# Side-chain changes in an antibody Fv against a response regulator receiver domain

The target was a response regulator receiver domain-containing protein.

Target sequence: MAKEILLIDDDAITNFLNQNLIEQKIKGIPISIFYNGLEGLKYIKNNPDKHYIVFLDINMPVMNGWEFIEAVDSLTVETNVEIHVLTSSINPGDRERANGLPNVDSFIEKPLDELAMESFMVAKLKKPL

Starting Fv, with VH and VL each numbered sequentially: VH: EVKLQESGAELVKPGASVKLSCKASGYTFAEDLIDWVKQRPGQGLEWIGNINPNTRYTNYNEKFKNKATLTVDTSSSTAYMQLSSLTSDDSAVYYCAREVSTRGGGKLVTERFWGQGTSVTVSS VL: DIVMTQSQKFMSTSVGDRVSITCKASQNIFELLSWYQQKPGKSPKPLIYWTTRRATGVPDRFTGSRSGTDFTLTISNVQSEDLADYFCEQEFRTPDTFGAGTKLELK

The two are predicted to dock like this:
């Protein structure tokens, strides 16, 4: 099953910086950028033959990150979706909420940096499909 | 201008097969999905499935899995749907539609673009 | 499969009226609902996508709204060219499914 990385964040500068960092660390996995949860959700629904690694902002227009997480969990199509929350939220309840959701694989405070990427590369990309 | 040109009306016998075509122009054919939709006279619409022209991945409504076969020819920017073992229930207008599946870039518009439809009549 | 119910098969109206066409989803589909207009012998024409967003070229007298799993297409100041069939569609969960349609007629 082919892998694809999704960057779902309404901030174009953040998406650009994260894409550049990920491309430096991970070769041969395509990266797609979406500016809200509905764009990302529709893409996953329409392309169910992939293993998705999603870096997901919480505070977004149209469909926020919490709504996205709920919607992905509700899909009947066989997809493998790893969700990594990547947010600048200062609300301590957001980390607790994410930790309580079985379909969320991690919670990362912005900015995404090289240490976080190296840690995720070792732990996540070695997972059996 | 985006255009989906569907093949002409078909009159076919029960038990036969028919292959409908949908020729795309005005966009990069491989970038977006082609959906197929059935409409019987005086009835609602039924989604048959779609195909990704780049990967050839097909996604079928289970109801149509043994009835319809979706293919593409990227060199001619044409999508096809073959309907097999035709019965009177297969008499309908069949539409193709372009559905956005493109990667990224802040696209907020995802409306489908529809062909003009192909009438299929199954008659003994 | 998600069932989309349009409980009114026909609605009568007059030019200049305000009419609301309803569609109920059998489960949560979030914002992934579209509205289509269809006239005899024509293909469906997109009106609304993502519950509230007007498709290209659609006049602002067409508006969409949502309350939970209940969706509404509202046509203000109905014009004679608005007399057509109207369908909802959910695009959240495969297979995509459509309502049976509501035909808007003159009184």
């Amino acid at each position: 099953m082919a892998k694809e990385i999704l960057l779902i964040d309404d901030d174009a500068i953040t998406n650009f910086l994260n894409q550049n960092l990920i491309e430096q660390k991970i070769k041969g996995i395509p990266i797609s950028i979406f500016y809200n949860g509905l764009e990302g959700l529709k893409y996953i629904k329409n392309n169910p033959d992939k293993h998705y690694i999603v870096f997901l902002d919480i505070n977004m227009p149209v469909m926020n990150g919490w709504e996205f997480i709920e919607a992905v969990d509700s899909l009947t199509v066989e997809t493998n979706v790893e969700i990594h929350v990547l947010t600048s939220s200062i609300n301590p309840g957001d980390r607790e909420r994410a930790n309580g959701l079985p379909n969320v694989d991690s919670f990362i405070e912005k900015p995404l940096d090289e240490l976080a990427m190296e840690s995720f590369m070792v732990a996540k990309l070695k997972k059996p499909l | 201008e985006v255009k989906l040109q569907e093949s002409g009306a078909e009159l076919v016998k029960p038990g036969a097969s028919v292959k409908l075509s949908c020729k795309a122009s005005g966009y990069t054919f491989a970038e977006d999905l082609i959906d197929w939709v059935k409409q019987r006279p005086g009835q609602g619409l039924e989604w048959i499935g779609n195909i990704n022209p780049n990967t050839r991945y097909t996604n079928y409504n289970e109801k149509f899995k043994n009835k319809a076969t979706l293919t593409v020819d990227t060199s001619s920017s044409t999508a096809y749907m073959q309907l097999s073992s035709l019965t009177s229930d297969d008499s309908a207008v069949y539409y193709c539609a372009r559905e956005v599946s493109t990667r990224g870039g802040g696209k907020l518009v995802t409306e489908r673009f529809w062909g003009q439809g192909t009438s299929v009549t199954v008659s003994s | 499969d998600i069932v989309m119910t349009q409980s009114q098969k026909f609605m009568s109206t007059s030019v200049g009226d305000r009419v609301s066409i309803t569609c109920k989803a059998s489960q949560n589909i979030f914002e992934l609902l579209s509205w289509y207009q269809q006239k005899p012998g024509k293909s469906p024409k997109p009106l609304i996508y993502w519950t509230t967003r007007r498709a290209t070229g659609v006049p602002d007298r067409f508006t969409g709204s949502r309350s939970g799993t209940d969706f509404t297409l509202t046509i203000s100041n109905v014009q004679s060219e608005d007399l057509a069939d109207y369908f909802c569609e959910q695009e959240f969960r495969t297979p995509d499914t459509f309502g049976a349609g509501t035909k808007l007629e003159l009184k």

All structures and binding outcomes described here were computed, and none was tested by experiment.

## Round 1: VH Lys107Leu

The predicted verdict on VH Lys107Leu was that it made little difference to binding, and the starting design remained the parent sequence. Lysine and leucine alike only grazed target Glu39 from this CDR-H3 position, which suggested that the charge contributed little. Nearby, VH Arg103 lost its salt bridge to target Glu4 and its packing against Tyr43, at no evident net cost.

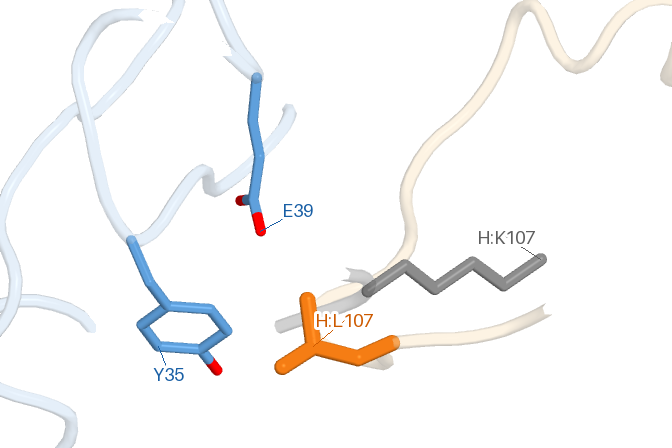
VH Lys107Leu near target Tyr35 and Glu39, with the old side chain in gray, the new one in orange and target residues in blue. Only one of the repeated predictions is pictured each time, with dashes for its possible hydrogen bonds; a bond that most other predictions lack is treated as absent in the text.

## Round 2: VL Thr94Ser

Predicted affinity for VL Thr94Ser was severely compromised, and the change was dropped. The CDR-L3 threonine had only brushed target Lys45, Thr76 and Val77, and the serine variant could not be placed reliably on the target. Threonine's extra methyl group may have helped shape the loop, but such light contacts did not explain so large a loss.

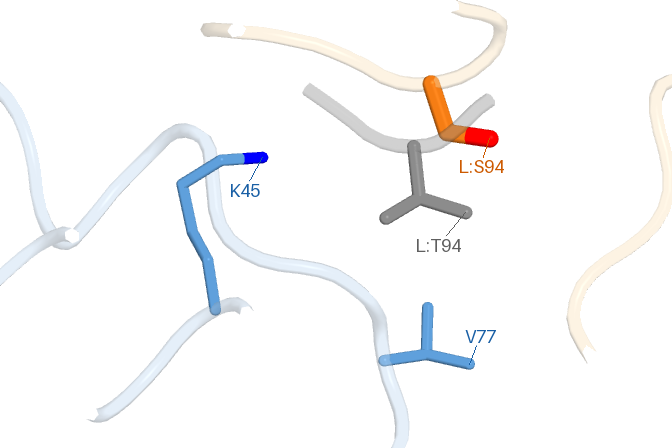
VL Thr94Ser beside target Lys45 and Val77.

## Round 3: VL Arg93Asn

As a result of VL Arg93Asn, the design gained predicted affinity and became the parent sequence. Arginine at this CDR-L3 position had simply rested against target Thr76. Asparagine packed against target Leu75 and Thr76 and formed hydrogen bonds to the Thr76 side chain and the backbone of Ser74 and Thr76. Its short amide, both donor and acceptor, probably suited the backbone groups exposed where a target helix gave way to a loop.

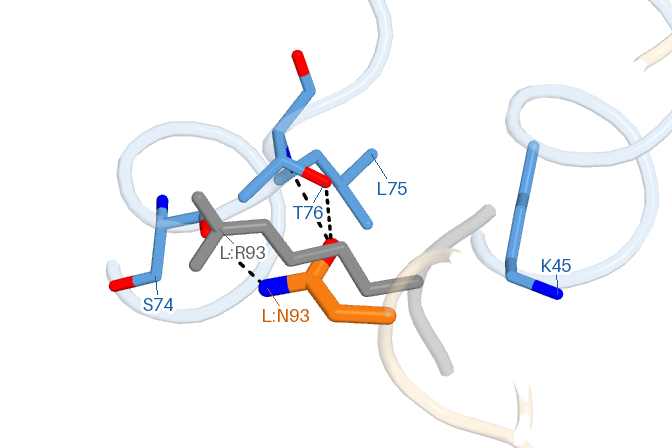
VL Arg93Asn among target Lys45, Ser74, Leu75 and Thr76.

## Round 4: VL Phe30Tyr

With VL Phe30Tyr introduced, modelled affinity rose, and the change was carried forward. The CDR-L1 phenylalanine had lain against target Met63, Glu67, Glu70 and Ala71. Tyrosine kept the packing with Met63 and Ala71 and hydrogen-bonded to Glu70. A ring tipped with a hydroxyl appeared to match this nonpolar patch with its acidic rim. VL Glu91 also gained a backbone hydrogen bond with target Lys42.

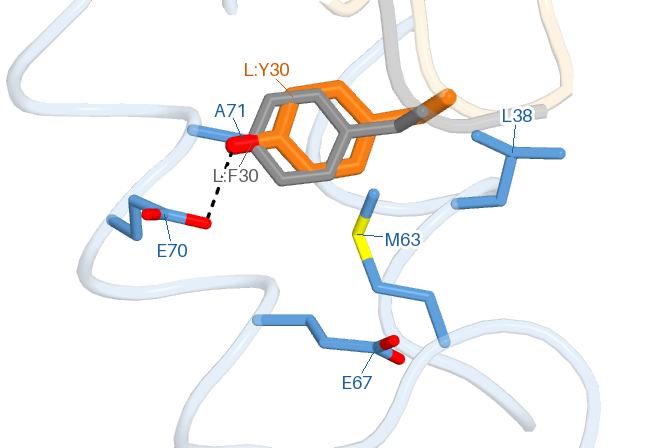
VL Phe30Tyr with target Met63, Glu67, Glu70 and Ala71.

## Round 5: VH Thr55Lys

Benchmarked against the parent sequence, VH Thr55Lys ranked lower for predicted binding and was set aside. Threonine, in CDR-H2, had scarcely reached target Asp49. Lysine brought a positive charge close to Lys50 in the same target loop, making repulsion the likely cause. New contacts from VH Thr102 and Arg103 did not make up the loss.

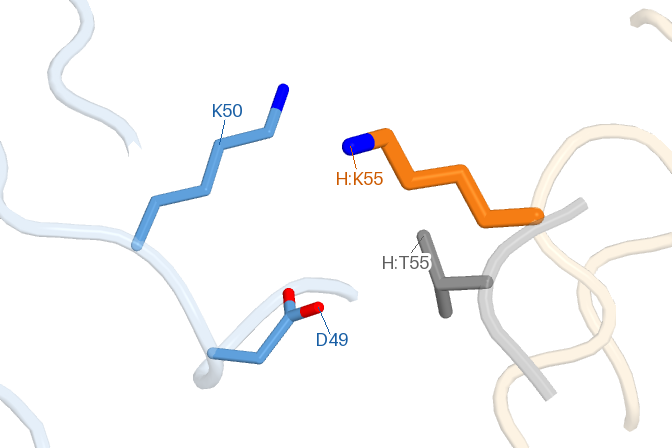
VH Thr55Lys near target Asp49 and Lys50.

## Round 6: VL Glu31Phe

In the VL Glu31Phe variant, predicted recognition of the target was far poorer than in the parent sequence, so glutamate stayed. It had packed against target Leu38 from CDR-L1, whereas phenylalanine made only glancing contact with Leu38 and Val62. The rigid ring may have fitted poorly despite its nonpolar neighbours, although the contacts alone did not account for the size of the drop.

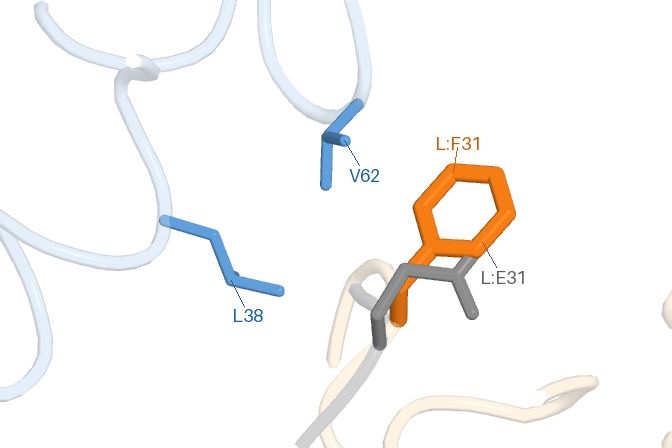
VL Glu31Phe beside target Leu38 and Val62.

## Round 7: VL Asp96Ile

When VL Asp96Ile was examined, the prediction was for essentially unchanged binding, and the parent sequence stood. The CDR-L3 aspartate had formed a salt bridge with target Lys45, while isoleucine found no lasting partner. Other contacts shifted too: VH Glu99 lost its hydrogen bond to target Asn46, but VH Thr102 gained bonds to the target backbone at Glu39 and Tyr43. Either the gains offset the losses or the salt bridge was worth little.

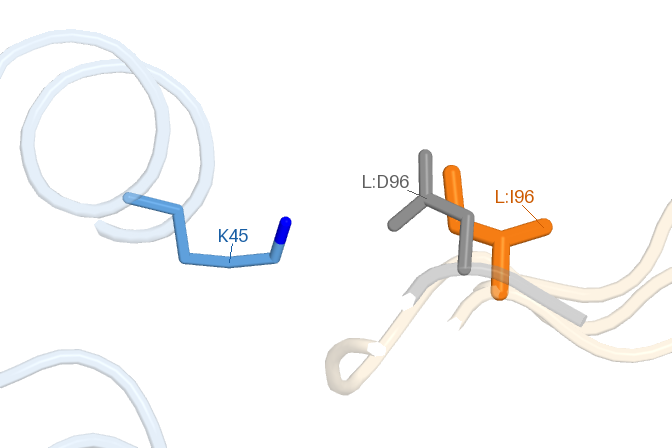
VL Asp96Ile with target Lys45.

## Round 8: VH Ser101Leu

Computed affinity for VH Ser101Leu was reduced, and serine was retained. In CDR-H3 it had lightly touched target Tyr43 and Asn47, whereas leucine packed against Asn46. The closer contact may have been unfavorable because it set a bulky hydrocarbon against a polar amide without offering a hydrogen bond.

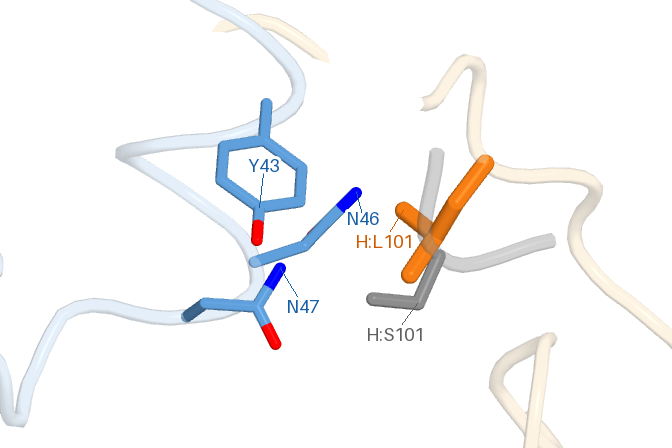
VH Ser101Leu among target Tyr43, Asn46 and Asn47.

## Round 9: VH Thr102Ser

Predicted affinity was neither gained nor lost to any clear degree through VH Thr102Ser, which was not adopted. The CDR-H3 threonine had packed against Phe34 on a target strand, while serine only skimmed Tyr43. The packing afforded by the methyl group therefore seemed dispensable here.

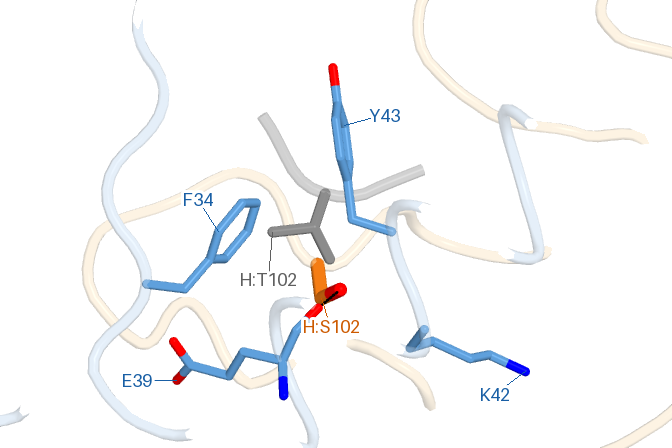
VH Thr102Ser with target Phe34, Glu39, Lys42 and Tyr43.

## Round 10: VL Tyr30Leu

With VL Tyr30Leu in place, expected affinity fell sharply, and tyrosine was kept. Its ring had covered target Met63 and Ala71 while its hydroxyl bonded to Glu70. Leucine offered neither a flat face nor a polar tip, a plausible reason for the loss, but the variant yielded no dependable model in which to check its contacts.

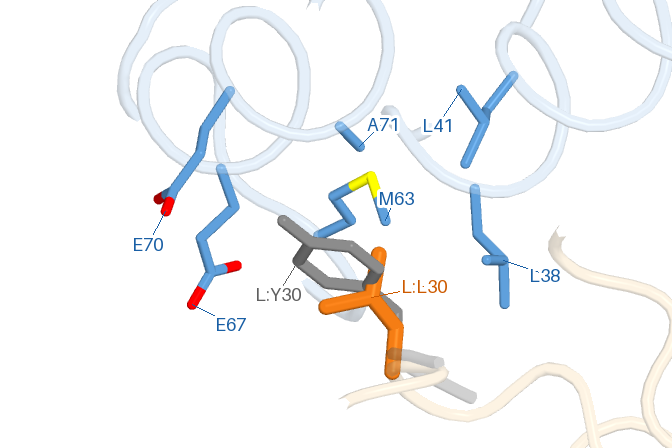
VL Tyr30Leu near target Met63, Glu67, Glu70 and Ala71.

## Round 11: VH Tyr57Ile

Set against the parent sequence, VH Tyr57Ile ranked far lower for predicted binding and was discarded. The CDR-H2 tyrosine had spanned Pro48 and Asp49 in a target loop, and isoleucine retained only Asp49. Aromatic rings often stack well on proline, so losing that pairing probably contributed.

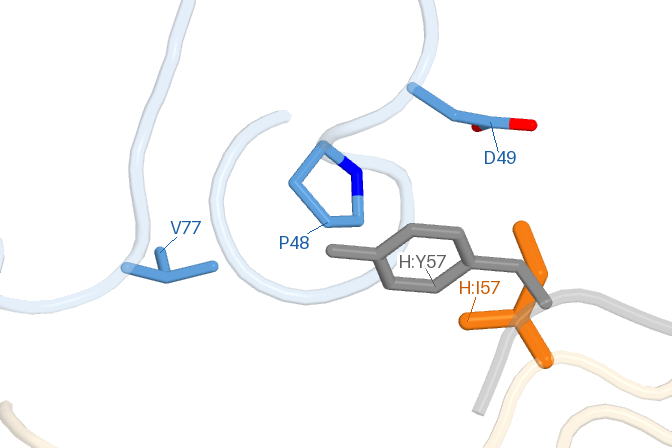
VH Tyr57Ile with target Pro48, Asp49 and Val77.

## Round 12: VL Tyr30Val

Modelled recognition of the target was poorer in the VL Tyr30Val variant, leaving the parent sequence in place. Valine still packed against target Met63 but lost Ala71 and the hydrogen bond to Glu70. Like the leucine result, this suggested that the site rewarded tyrosine's reach and hydroxyl. The contacts did not reveal why the smaller valine suffered less than leucine.

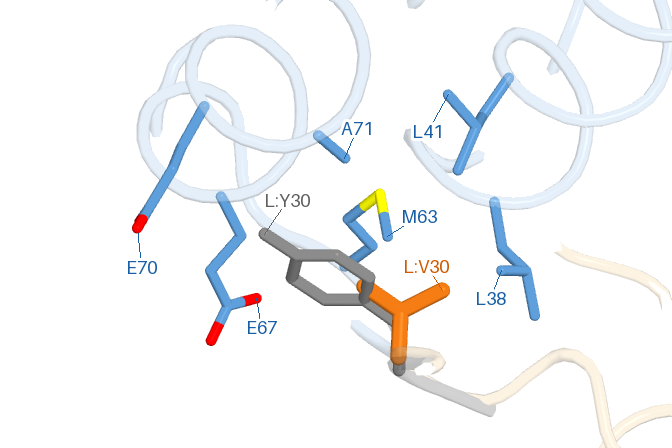
VL Tyr30Val near target Met63, Glu67, Glu70 and Ala71.

## Round 13: VH Thr55Glu

For VH Thr55Glu, the predicted call was enhanced binding, and the variant became the parent sequence. Where threonine had hardly met target Asp49, glutamate formed a salt bridge with Lys50. VH Asn50 and Asn59 also gained hydrogen bonds to target Asn46, the latter to its backbone. Since lysine here had fared worse than threonine, charge complementarity was the likeliest explanation.

The backbone hydrogen bond between VL Glu91 and target Lys42 disappeared, as it had in several poorer variants and a neutral one, so it seemed a weak guide to outcome.

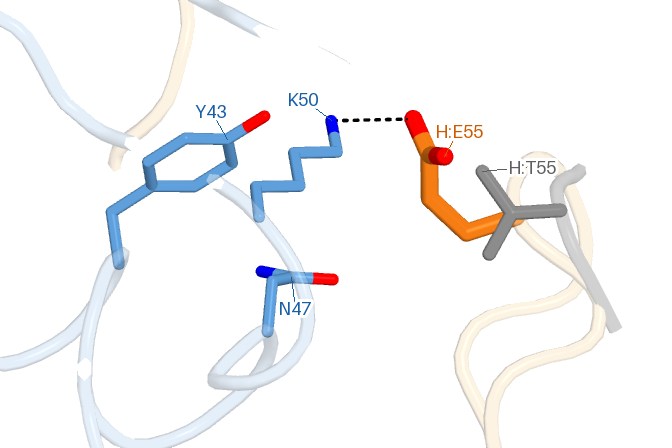
VH Thr55Glu with target Tyr43, Asn47 and Lys50, the earlier binder superimposed on the new pose.

## Round 14: VH Arg103Phe

Predicted affinity for VH Arg103Phe was compromised, and arginine stayed. In the parent sequence this CDR-H3 residue formed a salt bridge with target Glu4, hydrogen-bonded to Ser32 and packed against Tyr43, although it lay near the like charge of Lys50. Phenylalanine merely brushed target Ile33 and Phe34. Hydrogen bonds from VH Gly105 and Thr102 to the target backbone, at Ile33 and Glu39 respectively, were also lost. Because the salt bridge had vanished without penalty in round 1, the wider loosening of the loop may have mattered more.

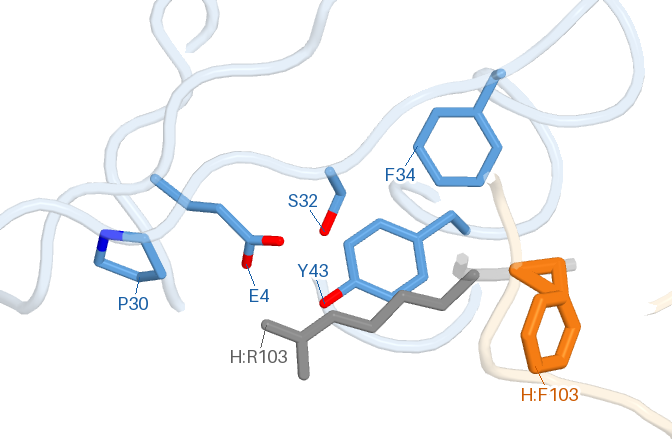
VH Arg103Phe among target Glu4, Ser32, Phe34 and Tyr43.

## Round 15: VL Trp50Gln

As a result of VL Trp50Gln, computed affinity declined, and the change was rejected. The CDR-L2 tryptophan had covered target Leu38, Glu39 and Val62, of which glutamine kept only Leu38. A narrow, polar side chain apparently could not replace the broad indole in bridging the target helix and the adjacent loop.

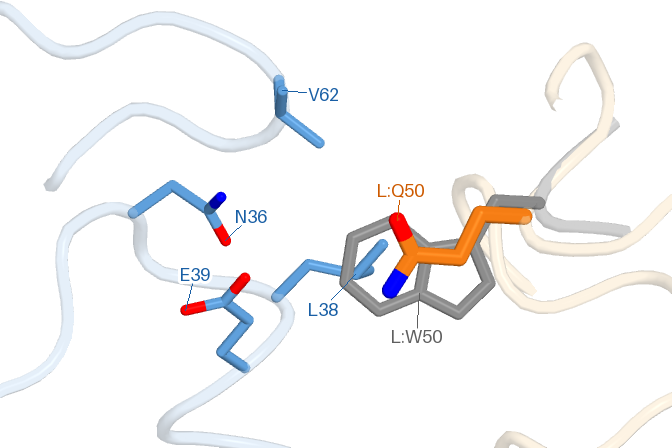
VL Trp50Gln with target Asn36, Leu38, Glu39 and Val62.

## The final design

The best design combined VH Thr55Glu with VL Phe30Tyr/Arg93Asn. It ranked far above the starting Fv for predicted binding, and its interface was modelled with confidence.

Final sequence: VH: EVKLQESGAELVKPGASVKLSCKASGYTFAEDLIDWVKQRPGQGLEWIGNINPNERYTNYNEKFKNKATLTVDTSSSTAYMQLSSLTSDDSAVYYCAREVSTRGGGKLVTERFWGQGTSVTVSS VL: DIVMTQSQKFMSTSVGDRVSITCKASQNIYELLSWYQQKPGKSPKPLIYWTTRRATGVPDRFTGSRSGTDFTLTISNVQSEDLADYFCEQEFNTPDTFGAGTKLELK

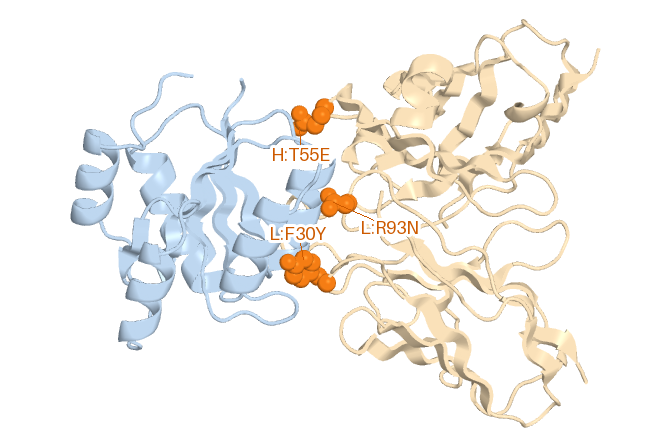
The final complex, with the target in pale blue, the binder in pale orange and the side chains of VH Thr55Glu and VL Phe30Tyr/Arg93Asn as orange spheres.

## What the target asked of a binder

The predictions favored aromatic side chains at VL 30, over target Met63 and Ala71; at VL 50, across target Leu38, Glu39 and Val62; and at VH 57, against target Pro48. Every non-aromatic replacement tried at these sites lowered predicted binding. VL Phe92 also packed against a largely nonpolar patch, but it was never varied.

Each improvement added a well-matched polar partner: a tyrosine hydroxyl at VL 30 for target Glu70, a short amide at VL 93 for the target backbone at Ser74 and Thr76, and a carboxylate at VH 55 for target Lys50. Arginine was preferred to phenylalanine at VH 103, beside the target's strands. VH Glu99 and VL Glu91 formed salt bridges with target Lys42, though their worth went untested.

The predictions disfavored a positive charge at VH 55, hydrophobic bulk at VL 31 or VH 101, and trimming VL Thr94, which in the final model packed against target Val77 and made a backbone hydrogen bond with Thr76. VH 102, VH 107 and VL 96 each tolerated the one substitution tried. Overall, the models favored keeping the aromatic contacts and satisfying the target's charges and hydrogen-bonding groups around them.